Biochemist: The target is an ACT domain-containing protein from Chloroflexota, with this sequence: MPKQLINLMSKGIVMAQTVDEAFSQMSLYSDEVLYVLIKLPANAVMAAAGVVAEWREAFCCLIIDKDEVTLLLPERAFETFAERLPGHLVAKVRYRLITFDIPLDLSMIGFMARVSSALAEANVSILPYAAYTRDHIFVHADAFDAAWTTLQQLQNI

The starting minibinder is: SEEERFSFAEVVFLLAELAQELQKDNNAPFIIAVDPAHKDETYTPEEVERILERFRRQFEAASQ

Structural biologist: All the structures and binding effects discussed here are computed predictions rather than measurements.

Biochemist: The first candidate combines p.Ala19Gly in the binder's first helix with p.Asn27Asp in the following loop. What happens?

Structural biologist: Predicted affinity increases, and this becomes the working design. The binder's Asn27 only grazes the target's Asp65 and Lys66, whereas Asp27 forms a salt bridge with that lysine. Gly19 gives up the alanine's contact with target Ile64. The new charge pair is a plausible cause, but neither substitution is tested alone.

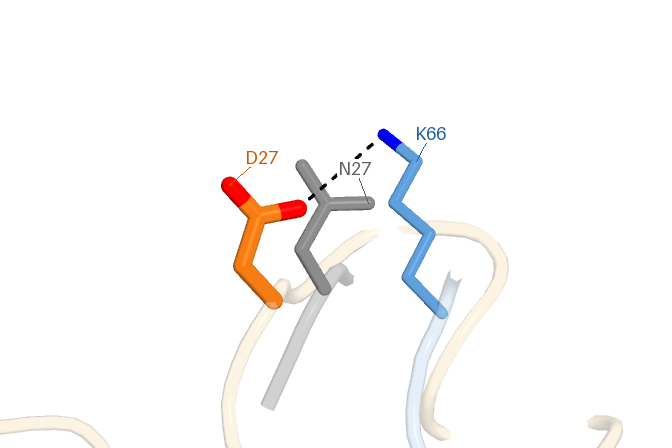
The p.Asn27Asp substitution beside target Lys66, with the old side chain in gray, the new one in orange and the target in blue. Throughout, dashed lines are the polar contacts of just the one model drawn; the description keeps to bonds found in a majority of the models.

Biochemist: What about p.Gln20Phe in the first helix, with p.Ile32Asp in the binder's strand?

Structural biologist: That is a large predicted loss, and the candidate cannot be placed reliably on the target. In the working design, Gln20 touches target Val45, while Ile32 rests against target Leu62 and shares a backbone hydrogen bond with it. A charge beside that leucine is probably costly, though the bulky phenylalanine may also contribute.

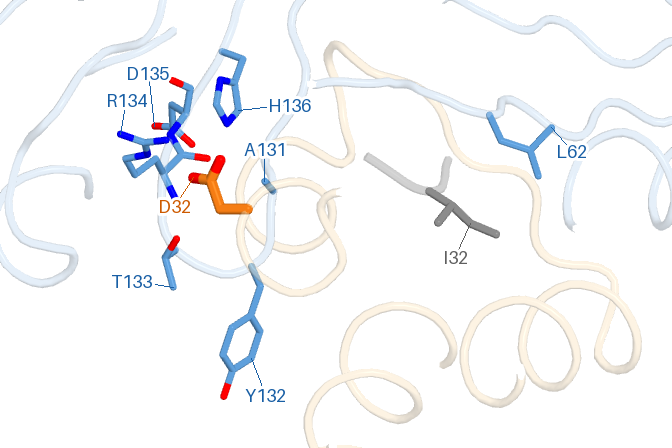
The p.Ile32Asp variant laid onto the earlier design's pose, with target Leu62 and the stretch from Ala131 to His136.

Biochemist: And p.Glu17Arg in the helix, together with p.Phe30Ser in the strand?

Structural biologist: Computed binding goes down. The binder's Arg17 touches target Met46, as the glutamate does. Ser30 keeps the backbone hydrogen bond to target Ile64 but lacks the phenylalanine's side-chain contact with it. That lost hydrophobic cover may outweigh new contacts from binder Gln23 to the target's Lys66 backbone and from binder Arg54 to target Leu104.

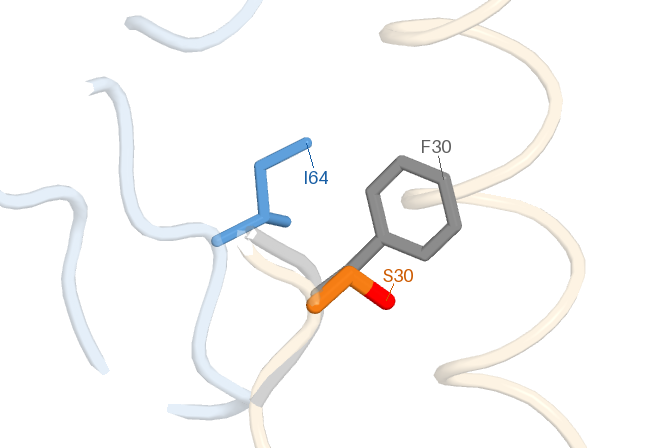
The p.Phe30Ser substitution next to target Ile64.

Biochemist: How does the binder respond to p.Gln23Asn and p.Pro29Glu, in the helix and the loop after it?

Structural biologist: Predicted affinity decreases sharply, with no trustworthy bound arrangement. The binder's Gln23 normally hydrogen-bonds to the target's Ile64 backbone and touches Ile64 and Asp65, while its Pro29 brushes target residues 63 to 65. Asparagine has less reach, and glutamate would free the loop and put a negative charge near Asp65. Either could matter.

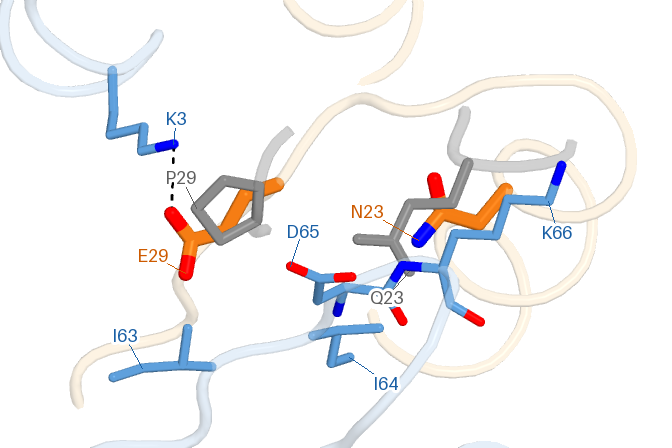
The p.Gln23Asn and p.Pro29Glu substitutions, with target Lys3, Ile63, Ile64, Asp65 and Lys66.

Biochemist: What does p.Phe30Tyr do by itself?

Structural biologist: It is predicted to be strongly deleterious. The binder's Phe30 lies against target Ile64, and with tyrosine there the complex is no longer modelled with confidence. Only a hydroxyl is added, so I infer that the site lacks either room or a partner for a polar group at the ring's tip.

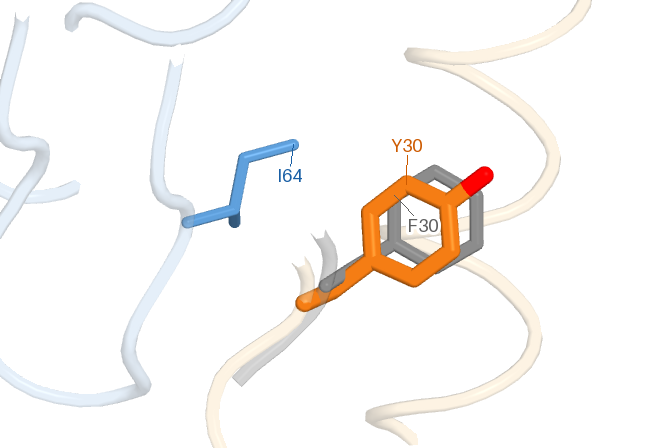
The p.Phe30Tyr substitution beside target Ile64.

Biochemist: Suppose the binder takes p.Val12Pro in the helix and p.Phe30Pro in the strand.

Structural biologist: Computed binding falls steeply, and no dependable complex emerges. The binder's Val12 ordinarily sits against target Ala49, Val52 and Ala53, and its Phe30 pairs with target Ile64. Proline has no backbone amide hydrogen to donate, so it could disrupt both the helix and the strand pairing.

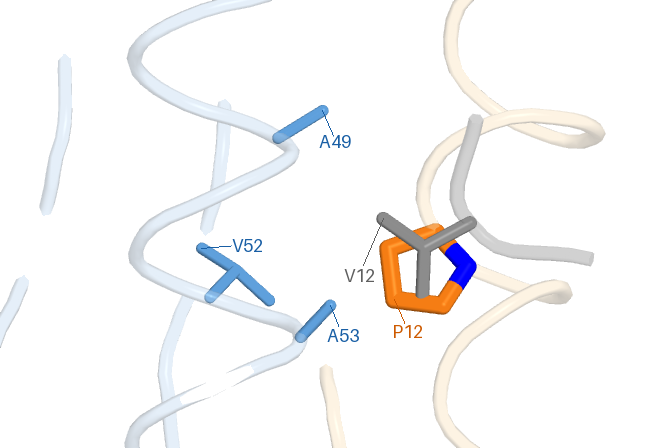
The p.Val12Pro substitution facing target Ala49, Val52 and Ala53.

Biochemist: Is there any effect from p.Pro29Asn alone, just before the strand?

Structural biologist: Yes, a predicted loss. The binder's Asn29 makes a firmer contact with target Ile63 than the proline, which only skims Ile63, Ile64 and Asp65. Contacts therefore don't explain the result. Proline may help by holding the loop in shape as it enters the strand.

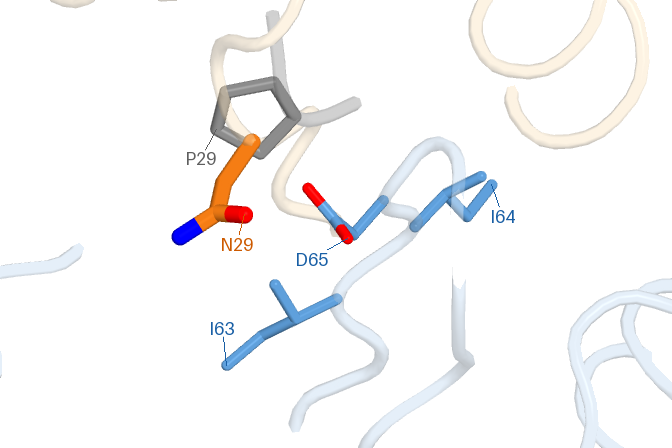
The p.Pro29Asn substitution near target Ile63, Ile64 and Asp65.

Biochemist: Next are two neighbours in the first helix, p.Ala16Ile and p.Glu17Trp.

Structural biologist: Predicted affinity decreases. Both original residues touch target Met46, but Ile16 meets target Val45 and Ala49 instead, and Trp17 finds no lasting partner. The binder's Val12 also loses target Ala49 and Val52, and its Phe13 loses Gly50, suggesting that the added bulk shifts the helix. New contacts from binder Pro29 to target Asp65 and binder Arg54 to target Asp135 do not make up for it.

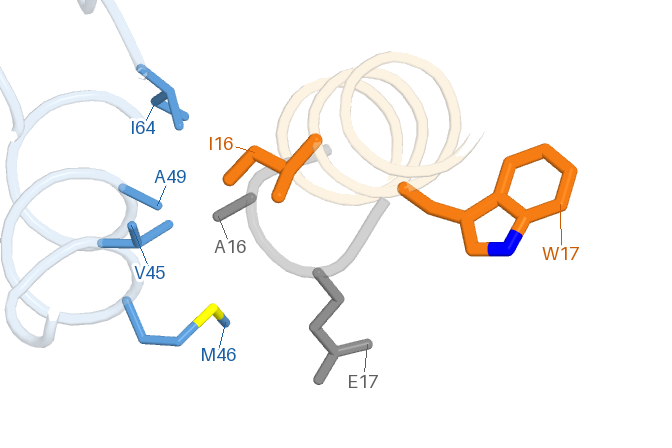
The p.Ala16Ile and p.Glu17Trp substitutions, with target Val45, Met46, Ala49 and Ile64.

Biochemist: What about p.Pro36Ile, in the loop after the strand?

Structural biologist: The predicted loss is large, and the binder's position becomes uncertain. Its Pro36 nestles against target Ala58 and Phe59. Isoleucine is also hydrophobic, so the proline's compact shape or its restraint on the backbone is probably what counts.

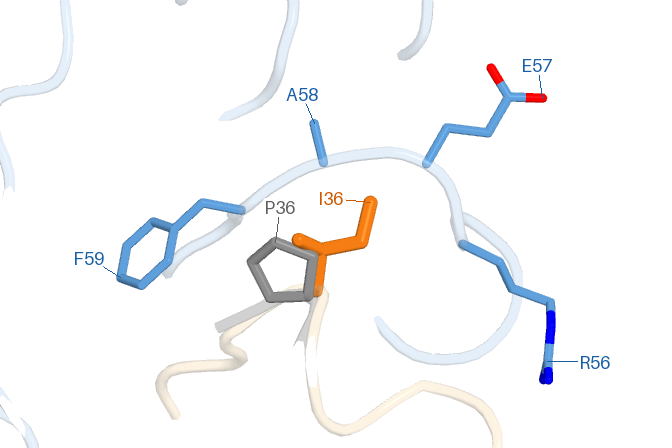
The p.Pro36Ile substitution beside target Arg56, Glu57, Ala58 and Phe59.

Biochemist: How does p.Phe30Met fare with p.Ala37Leu in that same loop?

Structural biologist: Computed binding goes far down. The binder's Met30 retains the backbone hydrogen bond to target Ile64 but not the side-chain contact. Leu37 has no persistent contact, where alanine just reaches target Arg134. A flexible methionine may be a poor stand-in for a flat ring, though the leucine could share the blame.

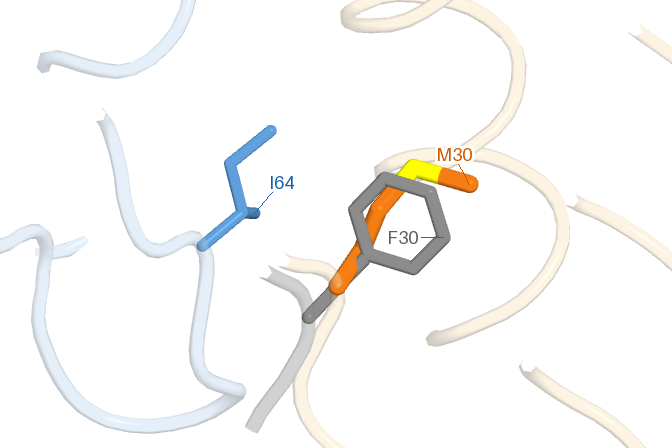
The p.Phe30Met substitution next to target Ile64.

Biochemist: And p.Phe30Val with p.Arg54Trp, in the binder's second helix?

Structural biologist: Together they are predicted to be strongly deleterious. Val30 keeps both the hydrogen bond and the contact with target Ile64, and Trp54 touches target Tyr132 as the arginine does. The losses appear in the binder's first helix, where Val12 leaves target Ala49 and Val52, and Ala16 leaves target Met46. One or both substitutions may alter how that helix is seated.

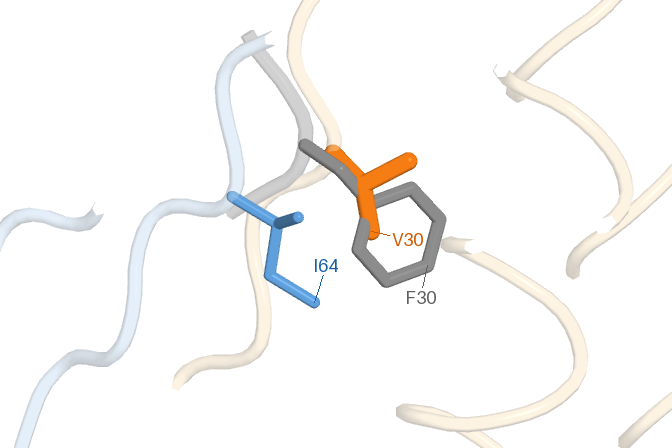
The p.Phe30Val substitution beside target Ile64.

Biochemist: What comes of p.Val12Ile in the first helix plus p.Asp35Pro just after the strand?

Structural biologist: A predicted gain, and both are carried into the working design. The binder's Ile12 meets the same target residues as valine, Ala49, Val52 and Ala53, perhaps filling the space more fully. Pro35 surrenders the aspartate's salt bridge to target Arg134 and only brushes Ala58, Phe59 and Ala131. Binder Val34 also loses target Val52, and binder Pro36 loses target Phe59. A snugger helix or a stiffer loop could be responsible, but the contacts don't settle it.

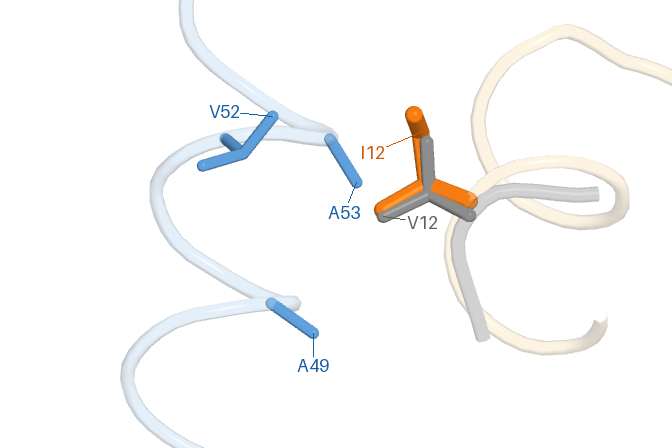
The p.Val12Ile substitution facing target Ala49, Val52 and Ala53.

Biochemist: Early in the first helix, what does p.Phe8Glu do?

Structural biologist: Predicted affinity decreases. The binder trades the ring's contact with target Ala53 for a salt bridge to target Arg56. Its Val34 loses a contact with target Cys60 while gaining Val52 and Arg56, and its Pro35 backbone hydrogen-bonds to Arg56. These additions apparently fail to repay the lost hydrophobic cover.

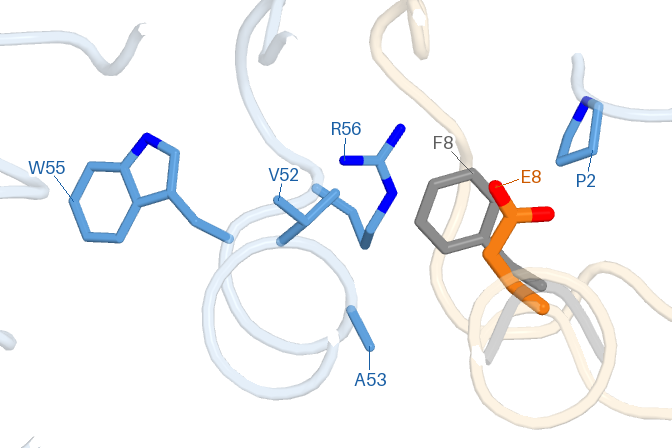
The p.Phe8Glu substitution, with target Pro2, Val52, Ala53, Trp55 and Arg56.

Biochemist: And p.Lys24Arg, toward that helix's other end?

Structural biologist: It is predicted to be neutral, so the lysine stays. Neither side chain engages the target consistently, and the charge is unchanged. The binder's Asp27 loses some close contact with target Lys66, with no evident cost.

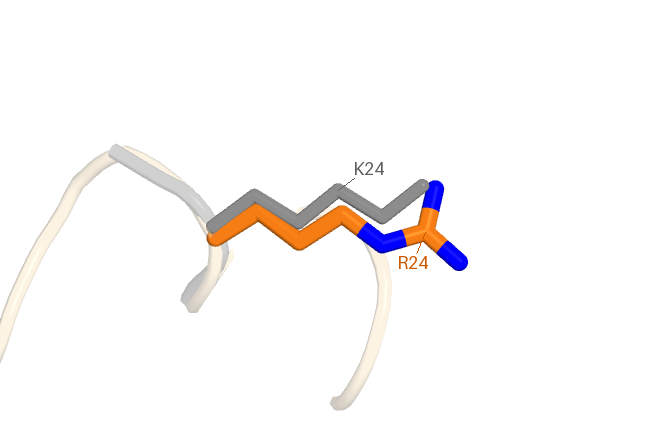
The p.Lys24Arg substitution, with no target residue close enough to be drawn.

Biochemist: What happens with p.Glu41Gly, in the loop leading to the second helix?

Structural biologist: Computed binding drops sharply, and the placement becomes unreliable. The binder's Glu41 has no stable contact with the target, so the interface offers no direct explanation. Glycine might loosen a loop that supports the fold.

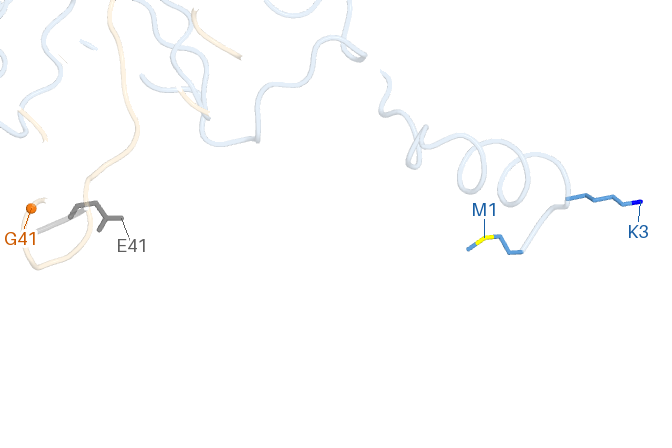
The p.Glu41Gly substitution, with target Met1 and Lys3.

Biochemist: Back in the first helix, how does p.Gln23Thr do?

Structural biologist: It is predicted to be beneficial and joins the working design. The binder's Thr23 gives up glutamine's hydrogen bond to the target's Ile64 backbone but lies against Ile64 and Asp65. Binder Ile31 gains target Tyr132 and binder Val34 regains target Val52, while contacts from binder Asp27 to Lys66 and binder Arg54 to Tyr132 fall away. The compact, branched side chain may seat better. Shortening alone is a doubtful explanation, given the large predicted loss when asparagine is paired with p.Pro29Glu.

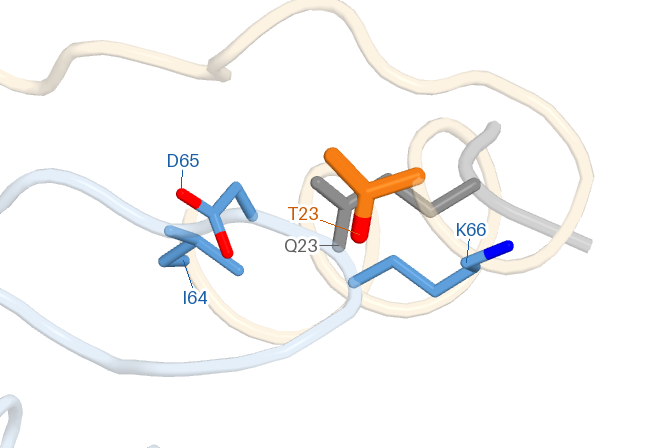
The p.Gln23Thr substitution near target Ile64, Asp65 and Lys66.

Biochemist: What about p.Ala33Gly, within the strand?

Structural biologist: Predicted affinity hardly changes, and alanine is retained. The binder's Ala33 rests against target Phe59, whereas glycine only skims Phe59, Cys60 and Cys61. That methyl group seems to contribute little.

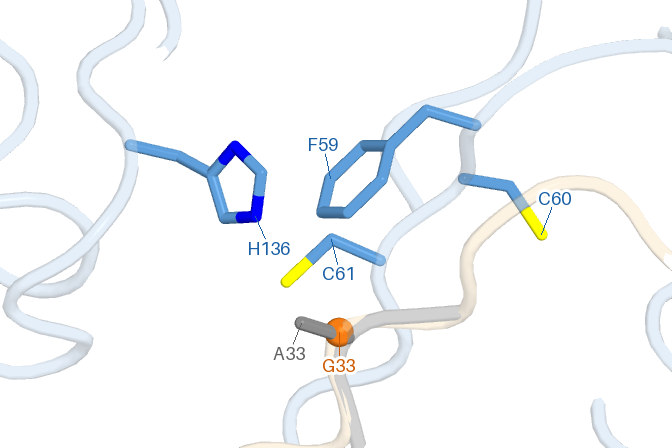
The p.Ala33Gly substitution, with target Phe59, Cys60, Cys61 and His136.

Biochemist: Does p.Pro35Ala make a difference?

Structural biologist: Computed binding stays about level, and the working design keeps proline. Both residues make only glancing contact with target Phe59, although with alanine the binder's Ala37 loses a backbone hydrogen bond to target Arg56. Proline's rigidity thus seems dispensable here, which weakens the stiffer-loop explanation for the earlier gain.

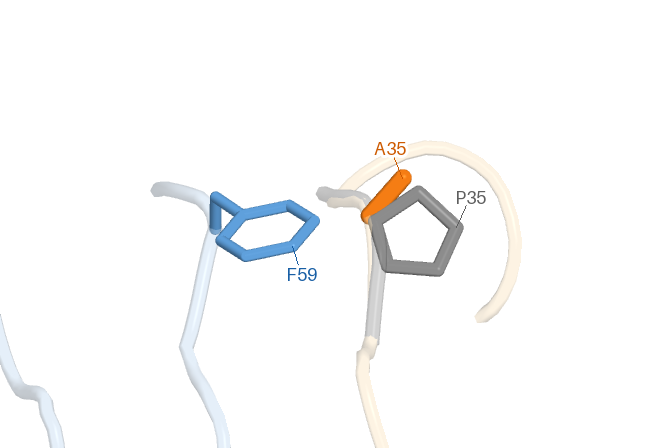
The p.Pro35Ala substitution beside target Phe59.

Biochemist: And p.Glu17Arg on its own?

Structural biologist: It is predicted to be neutral and is not kept. Either residue touches target Met46, so the sign of the charge seems unimportant, and the binder's Lys39 loses a contact with target Arg56 without apparent cost. This points to p.Phe30Ser as the cause of the earlier paired loss, although the background has since changed.

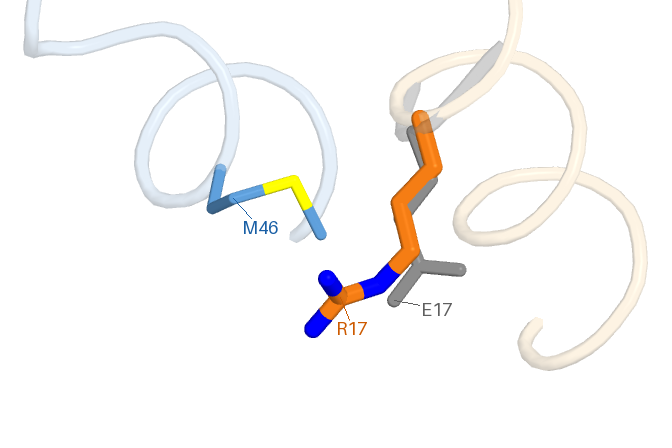
The p.Glu17Arg substitution next to target Met46.

Biochemist: Which design comes out best overall?

Structural biologist: The one carrying p.Val12Ile, p.Ala19Gly, p.Gln23Thr, p.Asn27Asp and p.Asp35Pro. Its predicted binding is far better than the starting design's, and its interface is modelled with confidence. Its sequence is: SEEERFSFAEVIFLLAELGQELTKDNDAPFIIAVPPAHKDETYTPEEVERILERFRRQFEAASQ

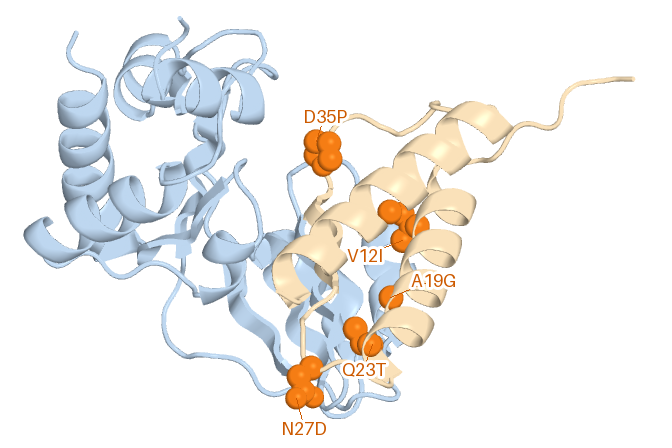
The whole final complex, with the target in pale blue, the binder in pale orange and side chains that differ from the start as orange spheres.

Biochemist: So what does this target want from a binder?

Structural biologist: The predictions favor a strand and a helix working together. The binder's Phe30, Ile32 and Val34 make backbone hydrogen bonds to the target's Ile64, Leu62 and Cys60, and their nonpolar side chains cover target Ile64, Leu62 and Val52. Binder Ile31 adds contacts with target Ile63 and Tyr132. Phenylalanine is preferred at position 30, where every candidate with a replacement loses predicted affinity, although only tyrosine is tested alone.

On the binder's helix, they favor hydrophobic Phe8, Ile12 and Phe13 against the target surface spanning Met46 to Ala53, with a small residue at 16 and threonine at 23. In the binder's loops, they favor an acidic residue at 27 facing target Lys66, prolines at 29 and 36, and Glu41 left in place. Binder positions 17, 24, 33 and 35 tolerate the single substitutions tried.

The predictions argue against charge at binder position 8 and glycine at 41. Less directly, from paired substitutions, they also discourage charge at 32, proline at 12 or 30, and added bulk at 16 and 17.